The target is the sensor of an ECF-type sigma factor from Cytophagales.

Target sequence: MKTILLLFSIICITTTINAQNEAEIVMDMFELEKKAAIAEFMGLTEGRATHFWEIYNDYESKRKKISKERIDLINEYATNYSSLTDEKIDKMVNDMISIQKEEIALRVKYYKKIKKELGGTVAGKFFQAEDVINTMVKASIYDDLPLLPEKN

Starting minibinder sequence: SKEDEELLERLYSLRRRLIVVYEEIRNSGSEEAKKEYKYLKKQQDDTFNRLAMRGVYVPLYPEFY

Computed backbone of the complex, before any changes:
């Protein structure tokens, strides 16, 4: 548990510092720490570990694409903050909702796959770890986002 | 095992190298550094997967050793 908490702190600090086009490289750099923390938390033995990591690596590849979409949307909003119109705000909100739906659907799909192939405990631990880590990453990314009421 | 120890040493060496290359990218935007990062990152991913799929523990703070 201490390892997971330390990883969260590192990810949050680094992501906040590099909220621009370098976010992908920063997330890639700390991917080792994330996966090591998940490996420790999962505590799987050799045969089950092999199977889990095959599934997880496929999931993580897809999750990174969704994470990039979120970062790109936030950067677009921040860049255009002073020129937002009602139409642009509505599109931003709908695009963010779509990204959130996509993220949840991906996690559900892989939770079900892990549950079927590795059992409920492994699937539950996967879901919990991903939910906690991704929540902390999102909070760090949003730290630099100006809130809409600021102009009033 | 000895194989696991060698893989861990390789993993930590790749991590140290990646940090250096990342700082080069930040400081200069070098396309050569970006290519090297991509190559080293793939080697790190492959090395981690070999350890993780065997259930081998990977300590988070390799710089202490």
């Amino acid at each position: 548990m201490k390892t997971i908490l330390l990883l969260f702190s590192i990810i949050c600090i680094t992501t906040t510092i590099n909220a621009q086009n370098e976010a992908e490289i920063v997330m890639d750099m700390f991917e080792l720490e994330k996966k090591a923390a998940i490996a420790e938390f999962m505590g799987l033995t050799e045969g089950r570990a092999t199977h889990f990591w095959e599934i997880y690596n496929d999931y993580e590849s897809k999750r990174k694409k969704i994470s990039k979409e979120r970062i790109d949307l936030i950067n677009e909003y921040a860049t255009n903050y002073s020129s937002l119109t009602d139409e642009k705000i509505d599109k931003m909100v709908n695009d963010m909702i779509s990204i959130q739906k996509e993220e949840i659907a991906l996690r559900v799909k892989y939770y079900k796959k892990i549950k079927k192939e590795l059992g409920g405990t492994v699937a539950g631990k996967f879901f919990q770890a991903e939910d906690v880590i991704n929540t902390m990453v999102k909070a760090s990314i949003y730290d630099d986002l100006p809130l809409l009421p600021e102009k009033n | 095992s000895k194989e696991d120890e060698e893989l861990l040493e390789r993993l930590y060496s790749l991590r140290r190298r990646l940090i250096v290359v990342y700082e080069e990218i930040r400081n200069s935007g070098s396309e050569e550094a970006k290519k090297e990062y991509k190559y080293l990152k793939k080697q790190q991913d492959d090395t981690f997967n070999r350890l993780a799929m065997r259930g081998v523990y990977v300590p988070l703070y390799p710089e202490f050793y």

All structures and binding outcomes described here are computed predictions, not measurements.

The first variant changes I to Q at binder position 25, in helix 1, where the isoleucine grazes the target's own I25. The predicted verdict is that the edit destabilizes binding. No reliable pose emerges, but a polar amide may suit this hydrophobic neighbour less well than isoleucine does.

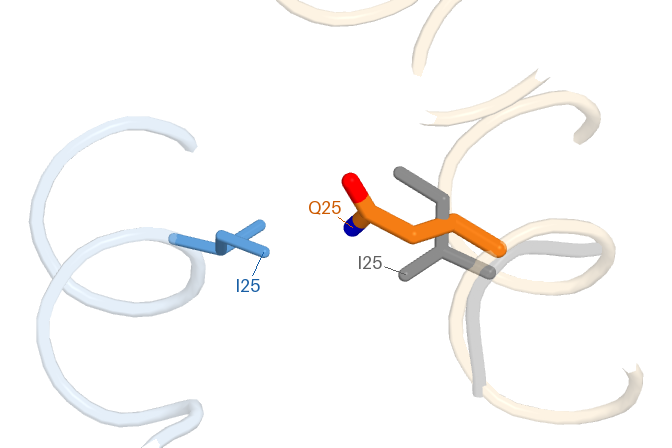
I to Q at position 25, overlaid on the earlier pose, with the old side chain in gray, the new one in orange and target I25 in blue. These views use one predicted model apiece and draw its polar contacts as dashes; only those that persist from model to model count as bonds in the text.

The neighbouring edit, R to S at position 26, removes an arginine that lies against target E22 and forms a salt bridge with it. Swapped into the best design so far, it leaves predicted binding essentially unaltered and is not kept. S26 hydrogen-bonds to E22 instead, suggesting that the charge pair is dispensable.

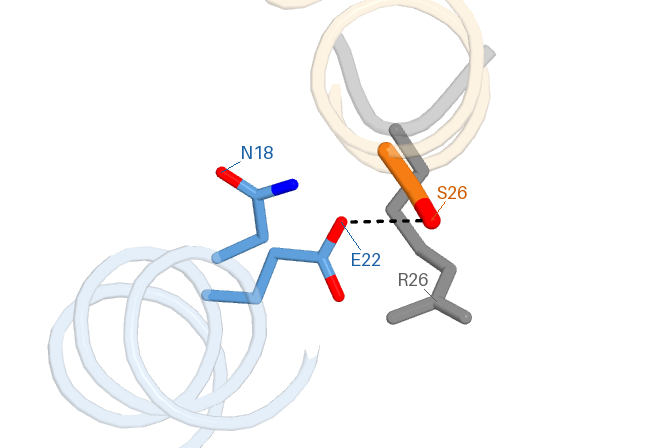
R to S at position 26, with target N18 and E22.

G to M at position 55 replaces a loop glycine in faint contact with target L44 and A49. Set against the best design so far, the variant is far inferior in modelled binding. It cannot be placed with confidence; there may be no room for a side chain, or the loop may need glycine's backbone freedom.

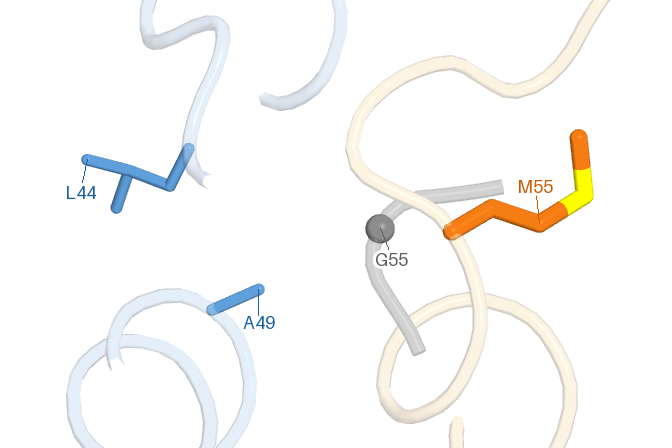
G to M at position 55, overlaid on the earlier pose, with target L44 and A49.

In helix 2, N to R at position 49 alters a residue that hydrogen-bonds to target N57. Predicted binding deteriorates sharply versus the best design so far. The new contacts are uncertain, but arginine is probably too long to reproduce that bond and would bring positive charge near target K35.

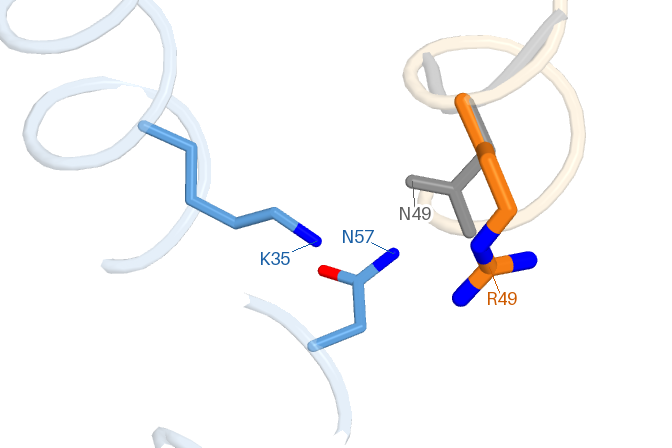
N to R at position 49, overlaid on the earlier pose, with target K35 and N57.

A to G at position 52 deletes a methyl group that rests on target W53. The binder is predicted to underperform the best design so far by a wide margin. No dependable pose is found. Glycine plausibly leaves a gap against the indole ring and may also loosen the end of helix 2.

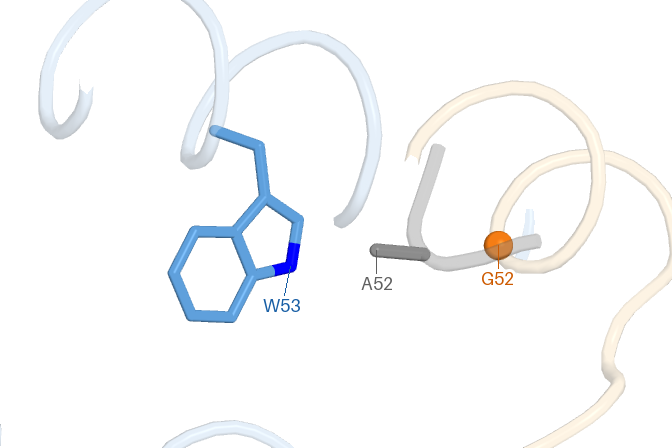
A to G at position 52, with target W53.

One helical turn earlier, F to V at position 48 replaces a ring nestled among target L32, K35, A36 and W53. The computed verdict is strongly destabilizing for binding. The complex is left undefined, most likely because valine cannot span the surface that phenylalanine covers, and its branched side chain is also less suited to a helix.

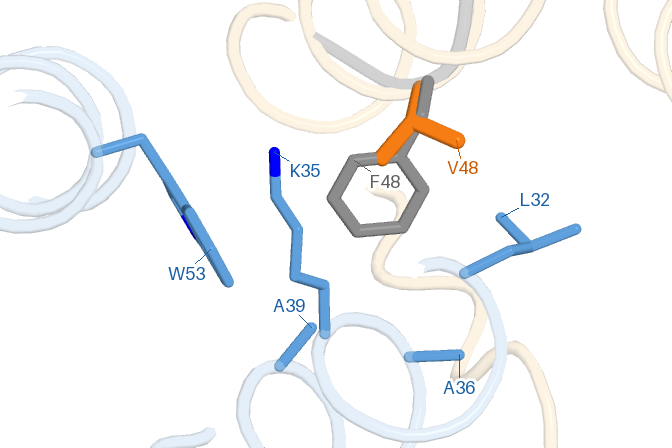
F to V at position 48, overlaid on the earlier pose, with target L32, K35, A36, A39 and W53.

L to Y at position 60 changes a residue of the binder's C-terminal loop that touches target E33 and A36. Introduced into the best design so far, it makes little difference to expected binding and is not retained. Y60 instead meets T3, near the target's N-terminus, while binder K41 gains a salt bridge to target D28. These gains may roughly offset the lost leucine contacts.

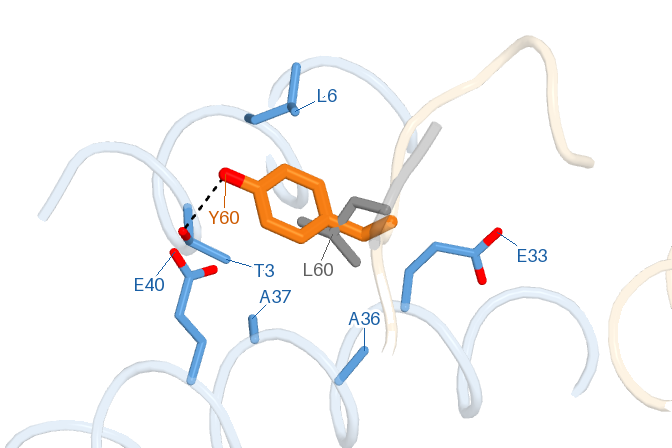
L to Y at position 60, with target T3, L6, E33, A36, A37 and E40.

D to Q at position 45 neutralizes a helix 2 aspartate lying close to the like-charged target E31. Compared with the best design so far, the variant proves greatly inferior in predicted binding. It has no trustworthy pose, and the old contact does not explain the loss. One possibility is that attraction to nearby target K35 matters more than repulsion from E31.

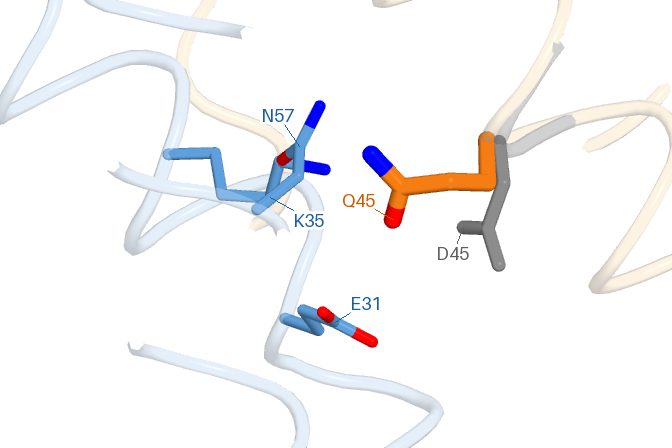
D to Q at position 45, overlaid on the earlier pose, with target E31, K35 and N57.

In helix 1, L to I at position 11 reshapes a side chain that leans on target L32. Modelled binding holds steady, so the starting sequence remains the best design so far. I11 still meets L32, although binder Y37 loses its packing against target I25. Either aliphatic isomer appears adequate here.

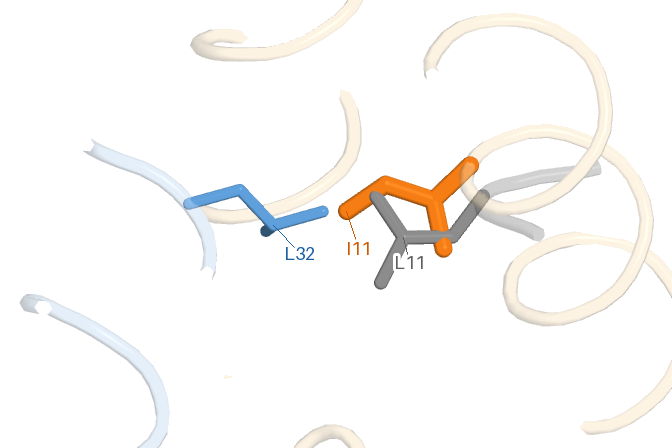
L to I at position 11, with target L32.

R to M at position 26 exchanges the arginine paired with target E22 for a long, uncharged side chain. The binder is predicted to outperform the best design so far, and the edit is carried forward. M26 lies against both E22 and I25 of the target; elsewhere, binder L18 reaches target M29 and binder M53 reaches target E54. Since serine also removes the charge but brings no gain, the benefit probably comes from added nonpolar packing.

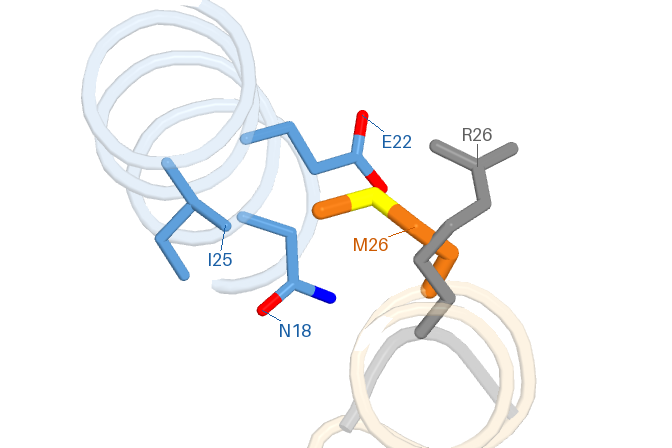
R to M at position 26, with target N18, E22 and I25.

With M26 in place, Q to D at position 44 replaces a helix 2 glutamine that sits against target L32. The edit is predicted to be destabilizing for binding. D44 only skims L32, binder L11 loses that residue, and binder R15 loses its packing and backbone hydrogen bond with target M29. Binder K41 does gain contact with L32, but a short, charged side chain seems a poor cover for this leucine.

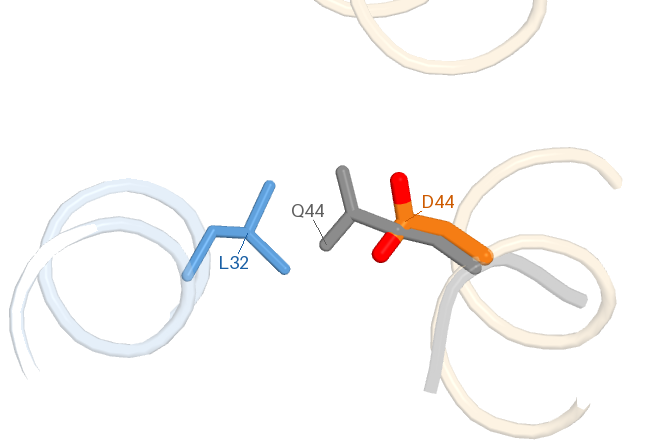
Q to D at position 44, with target L32.

N to W at position 49 removes an amide that, in the best design so far, hydrogen-bonds to target K35 and N57. Swapped into that design, it severely impairs modelled binding. No credible pose results. As arginine fares similarly, the site appears to need a compact polar group and to lack room for a large one.

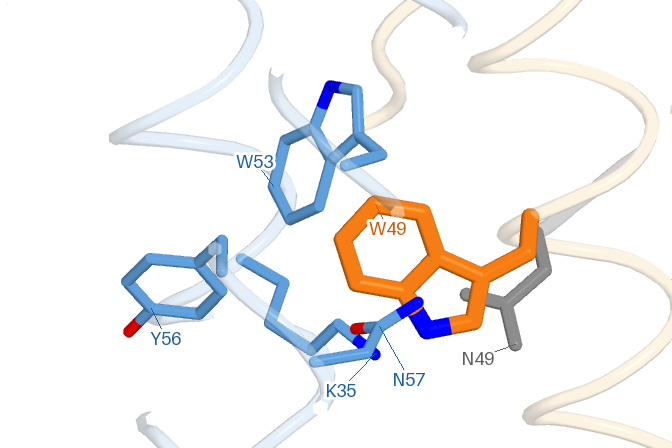
N to W at position 49, overlaid on the earlier pose, with target K35, W53, Y56 and N57.

L to W at position 60 enlarges the loop leucine, which at this stage contacts target A36. Set against the best design so far, the variant is inferior in computed binding. Yet W60 covers target A36 and A37 and hydrogen-bonds to target E40, and binder V58 gains contact with A36. These added contacts do not account for the outcome.

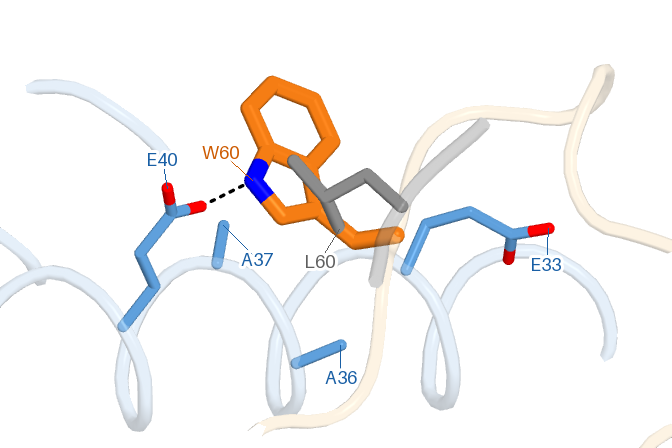
L to W at position 60, with target E33, A36, A37 and E40.

G to R at position 55 puts a long, charged side chain where glycine brushes target L44 and A49. Predicted binding deteriorates steeply versus the best design so far. The binder's placement is uncertain. That methionine and arginine are both so costly points to size or backbone geometry, more than charge, as the likely cause.

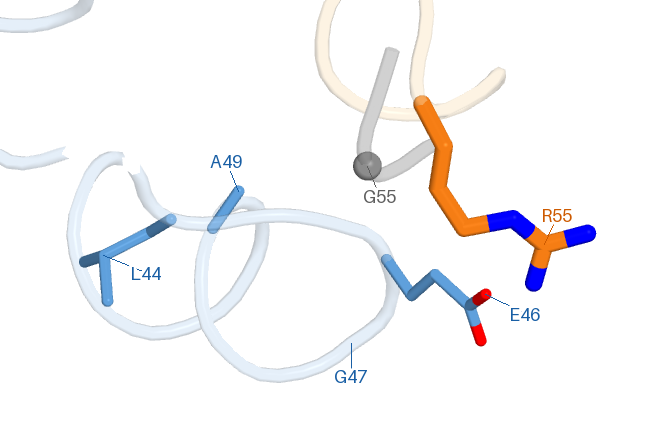
G to R at position 55, with target L44, E46, G47 and A49.

R to P at position 15 replaces a helix 1 arginine that lies along target M29 and L32, hydrogen-bonds to the M29 backbone and forms a salt bridge with target E33. The binder is expected to fall far short of the best design so far. No convincing complex is obtained. Proline cannot supply those polar bonds and tends to kink helices, so both lost contacts and a distorted fold may contribute.

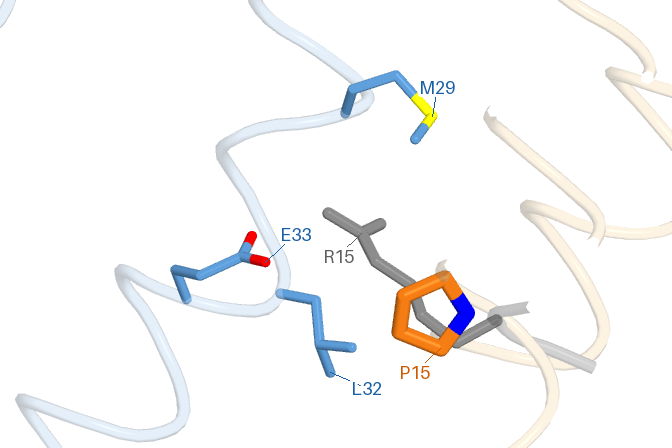
R to P at position 15, overlaid on the earlier pose, with target M29, L32 and E33.

Y to F at position 37 removes the hydroxyl from a helix 2 ring that, in the best design so far, rests only on target D28. The predicted verdict is stabilizing for binding, and the edit is kept alongside M26. F37 contacts target I25, D28 and M29, while binder K34 takes over from M26 in touching target I25. The hydroxyl's hydrogen bonds to the target backbone, seen in the starting design, are already absent before this edit, so removing it may let the ring settle closer at little cost.

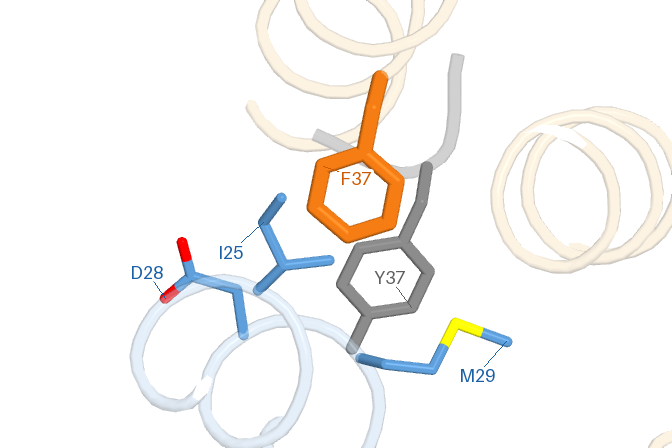
Y to F at position 37, with target I25, D28 and M29.

M to E at position 53 alters a residue at the end of helix 2 that lies across target T50, W53 and E54 and hydrogen-bonds through its backbone to T50. Placed in the best design so far, the edit greatly impairs predicted binding. E53 makes only glancing contact with target E46 and T50, and binder R15 loses its hold on target M29. A carboxylate is probably ill suited to a partly nonpolar patch flanked by the acidic E46 and E54.

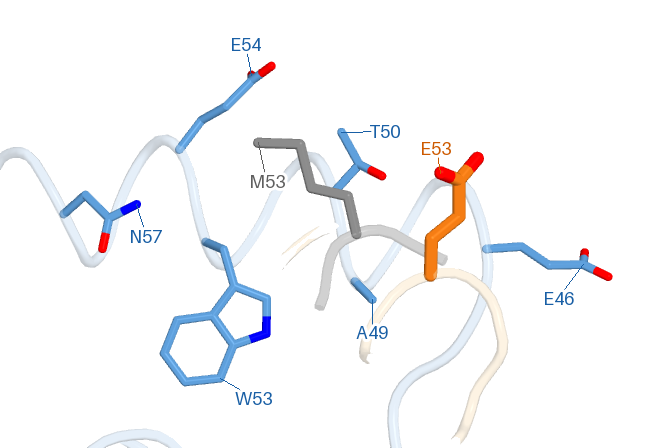
M to E at position 53, with target E46, A49, T50, W53, E54 and N57.

K to H at position 41 replaces a helix 2 lysine that touches target D28 and forms a salt bridge with target E31, but also lies near the like-charged target K64. Set against the best design so far, the variant is superior in predicted binding, and the edit is retained. H41 stays against D28 and hydrogen-bonds to its backbone and to E31. Binder D45 gains a salt bridge to target K35, while binder Y65 loses contact with target E33. Histidine, shorter and largely neutral, plausibly keeps polar bonding while easing repulsion from K64.

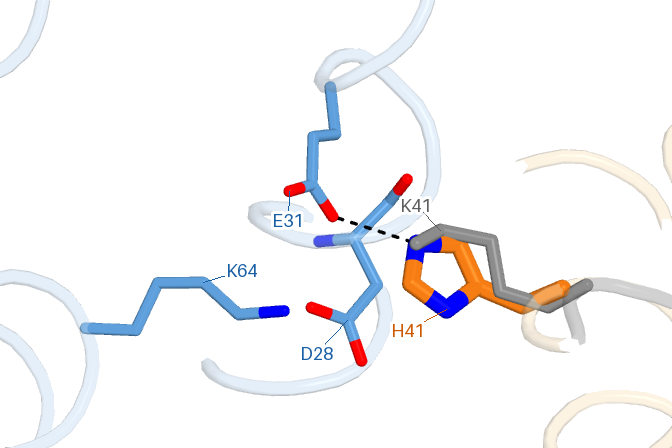
K to H at position 41, with target D28, E31 and K64.

The best design overall combines R to M at position 26, Y to F at position 37 and K to H at position 41. Its predicted binding is far better than that of the starting design, and its interface is modelled with confidence.

Final sequence: SKEDEELLERLYSLRRRLIVVYEEIMNSGSEEAKKEFKYLHKQQDDTFNRLAMRGVYVPLYPEFY

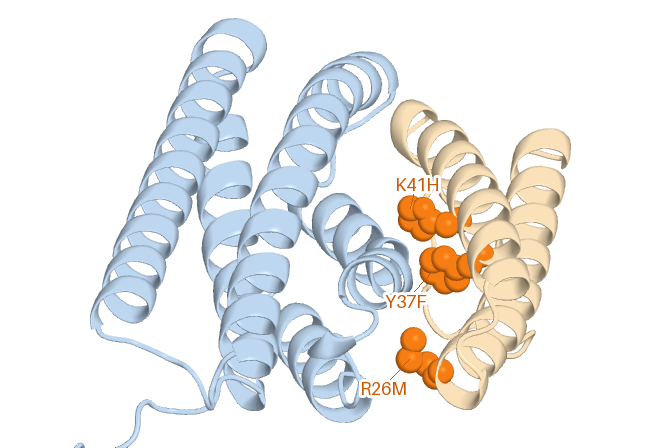
The whole final complex, with the target in pale blue, the binder in pale orange and the side chains that differ from the start as orange spheres.

Taken together, the predictions favor a binder that covers the target's nonpolar surface from I25 and M29 through L32 and A36 to W53. On the binder, this calls for a large aromatic residue at 48, with alanine at 52 and an uncharged, flexible methionine at 53 against target W53. At the other end, binder M26 and F37 are preferred to their more polar predecessors, and L18, I19, Y22 and I25 complete the hydrophobic face. Target L32 is served by leucine or isoleucine at binder position 11 and glutamine at 44. Around this core, the models favor polar groups of suitable reach: binder R15 for target E33 and the M29 backbone, H41 for target D28 and E31, D45 for target K35, and N49 for target K35 and N57.

The predictions disfavor shrinking binder positions 48 or 52, putting large side chains at 49 or in place of G55, introducing acids at 44 or 53, substituting glutamine at 25 or 45, and placing proline at 15. Larger rings at position 60 bring no predicted benefit, even when they add contacts.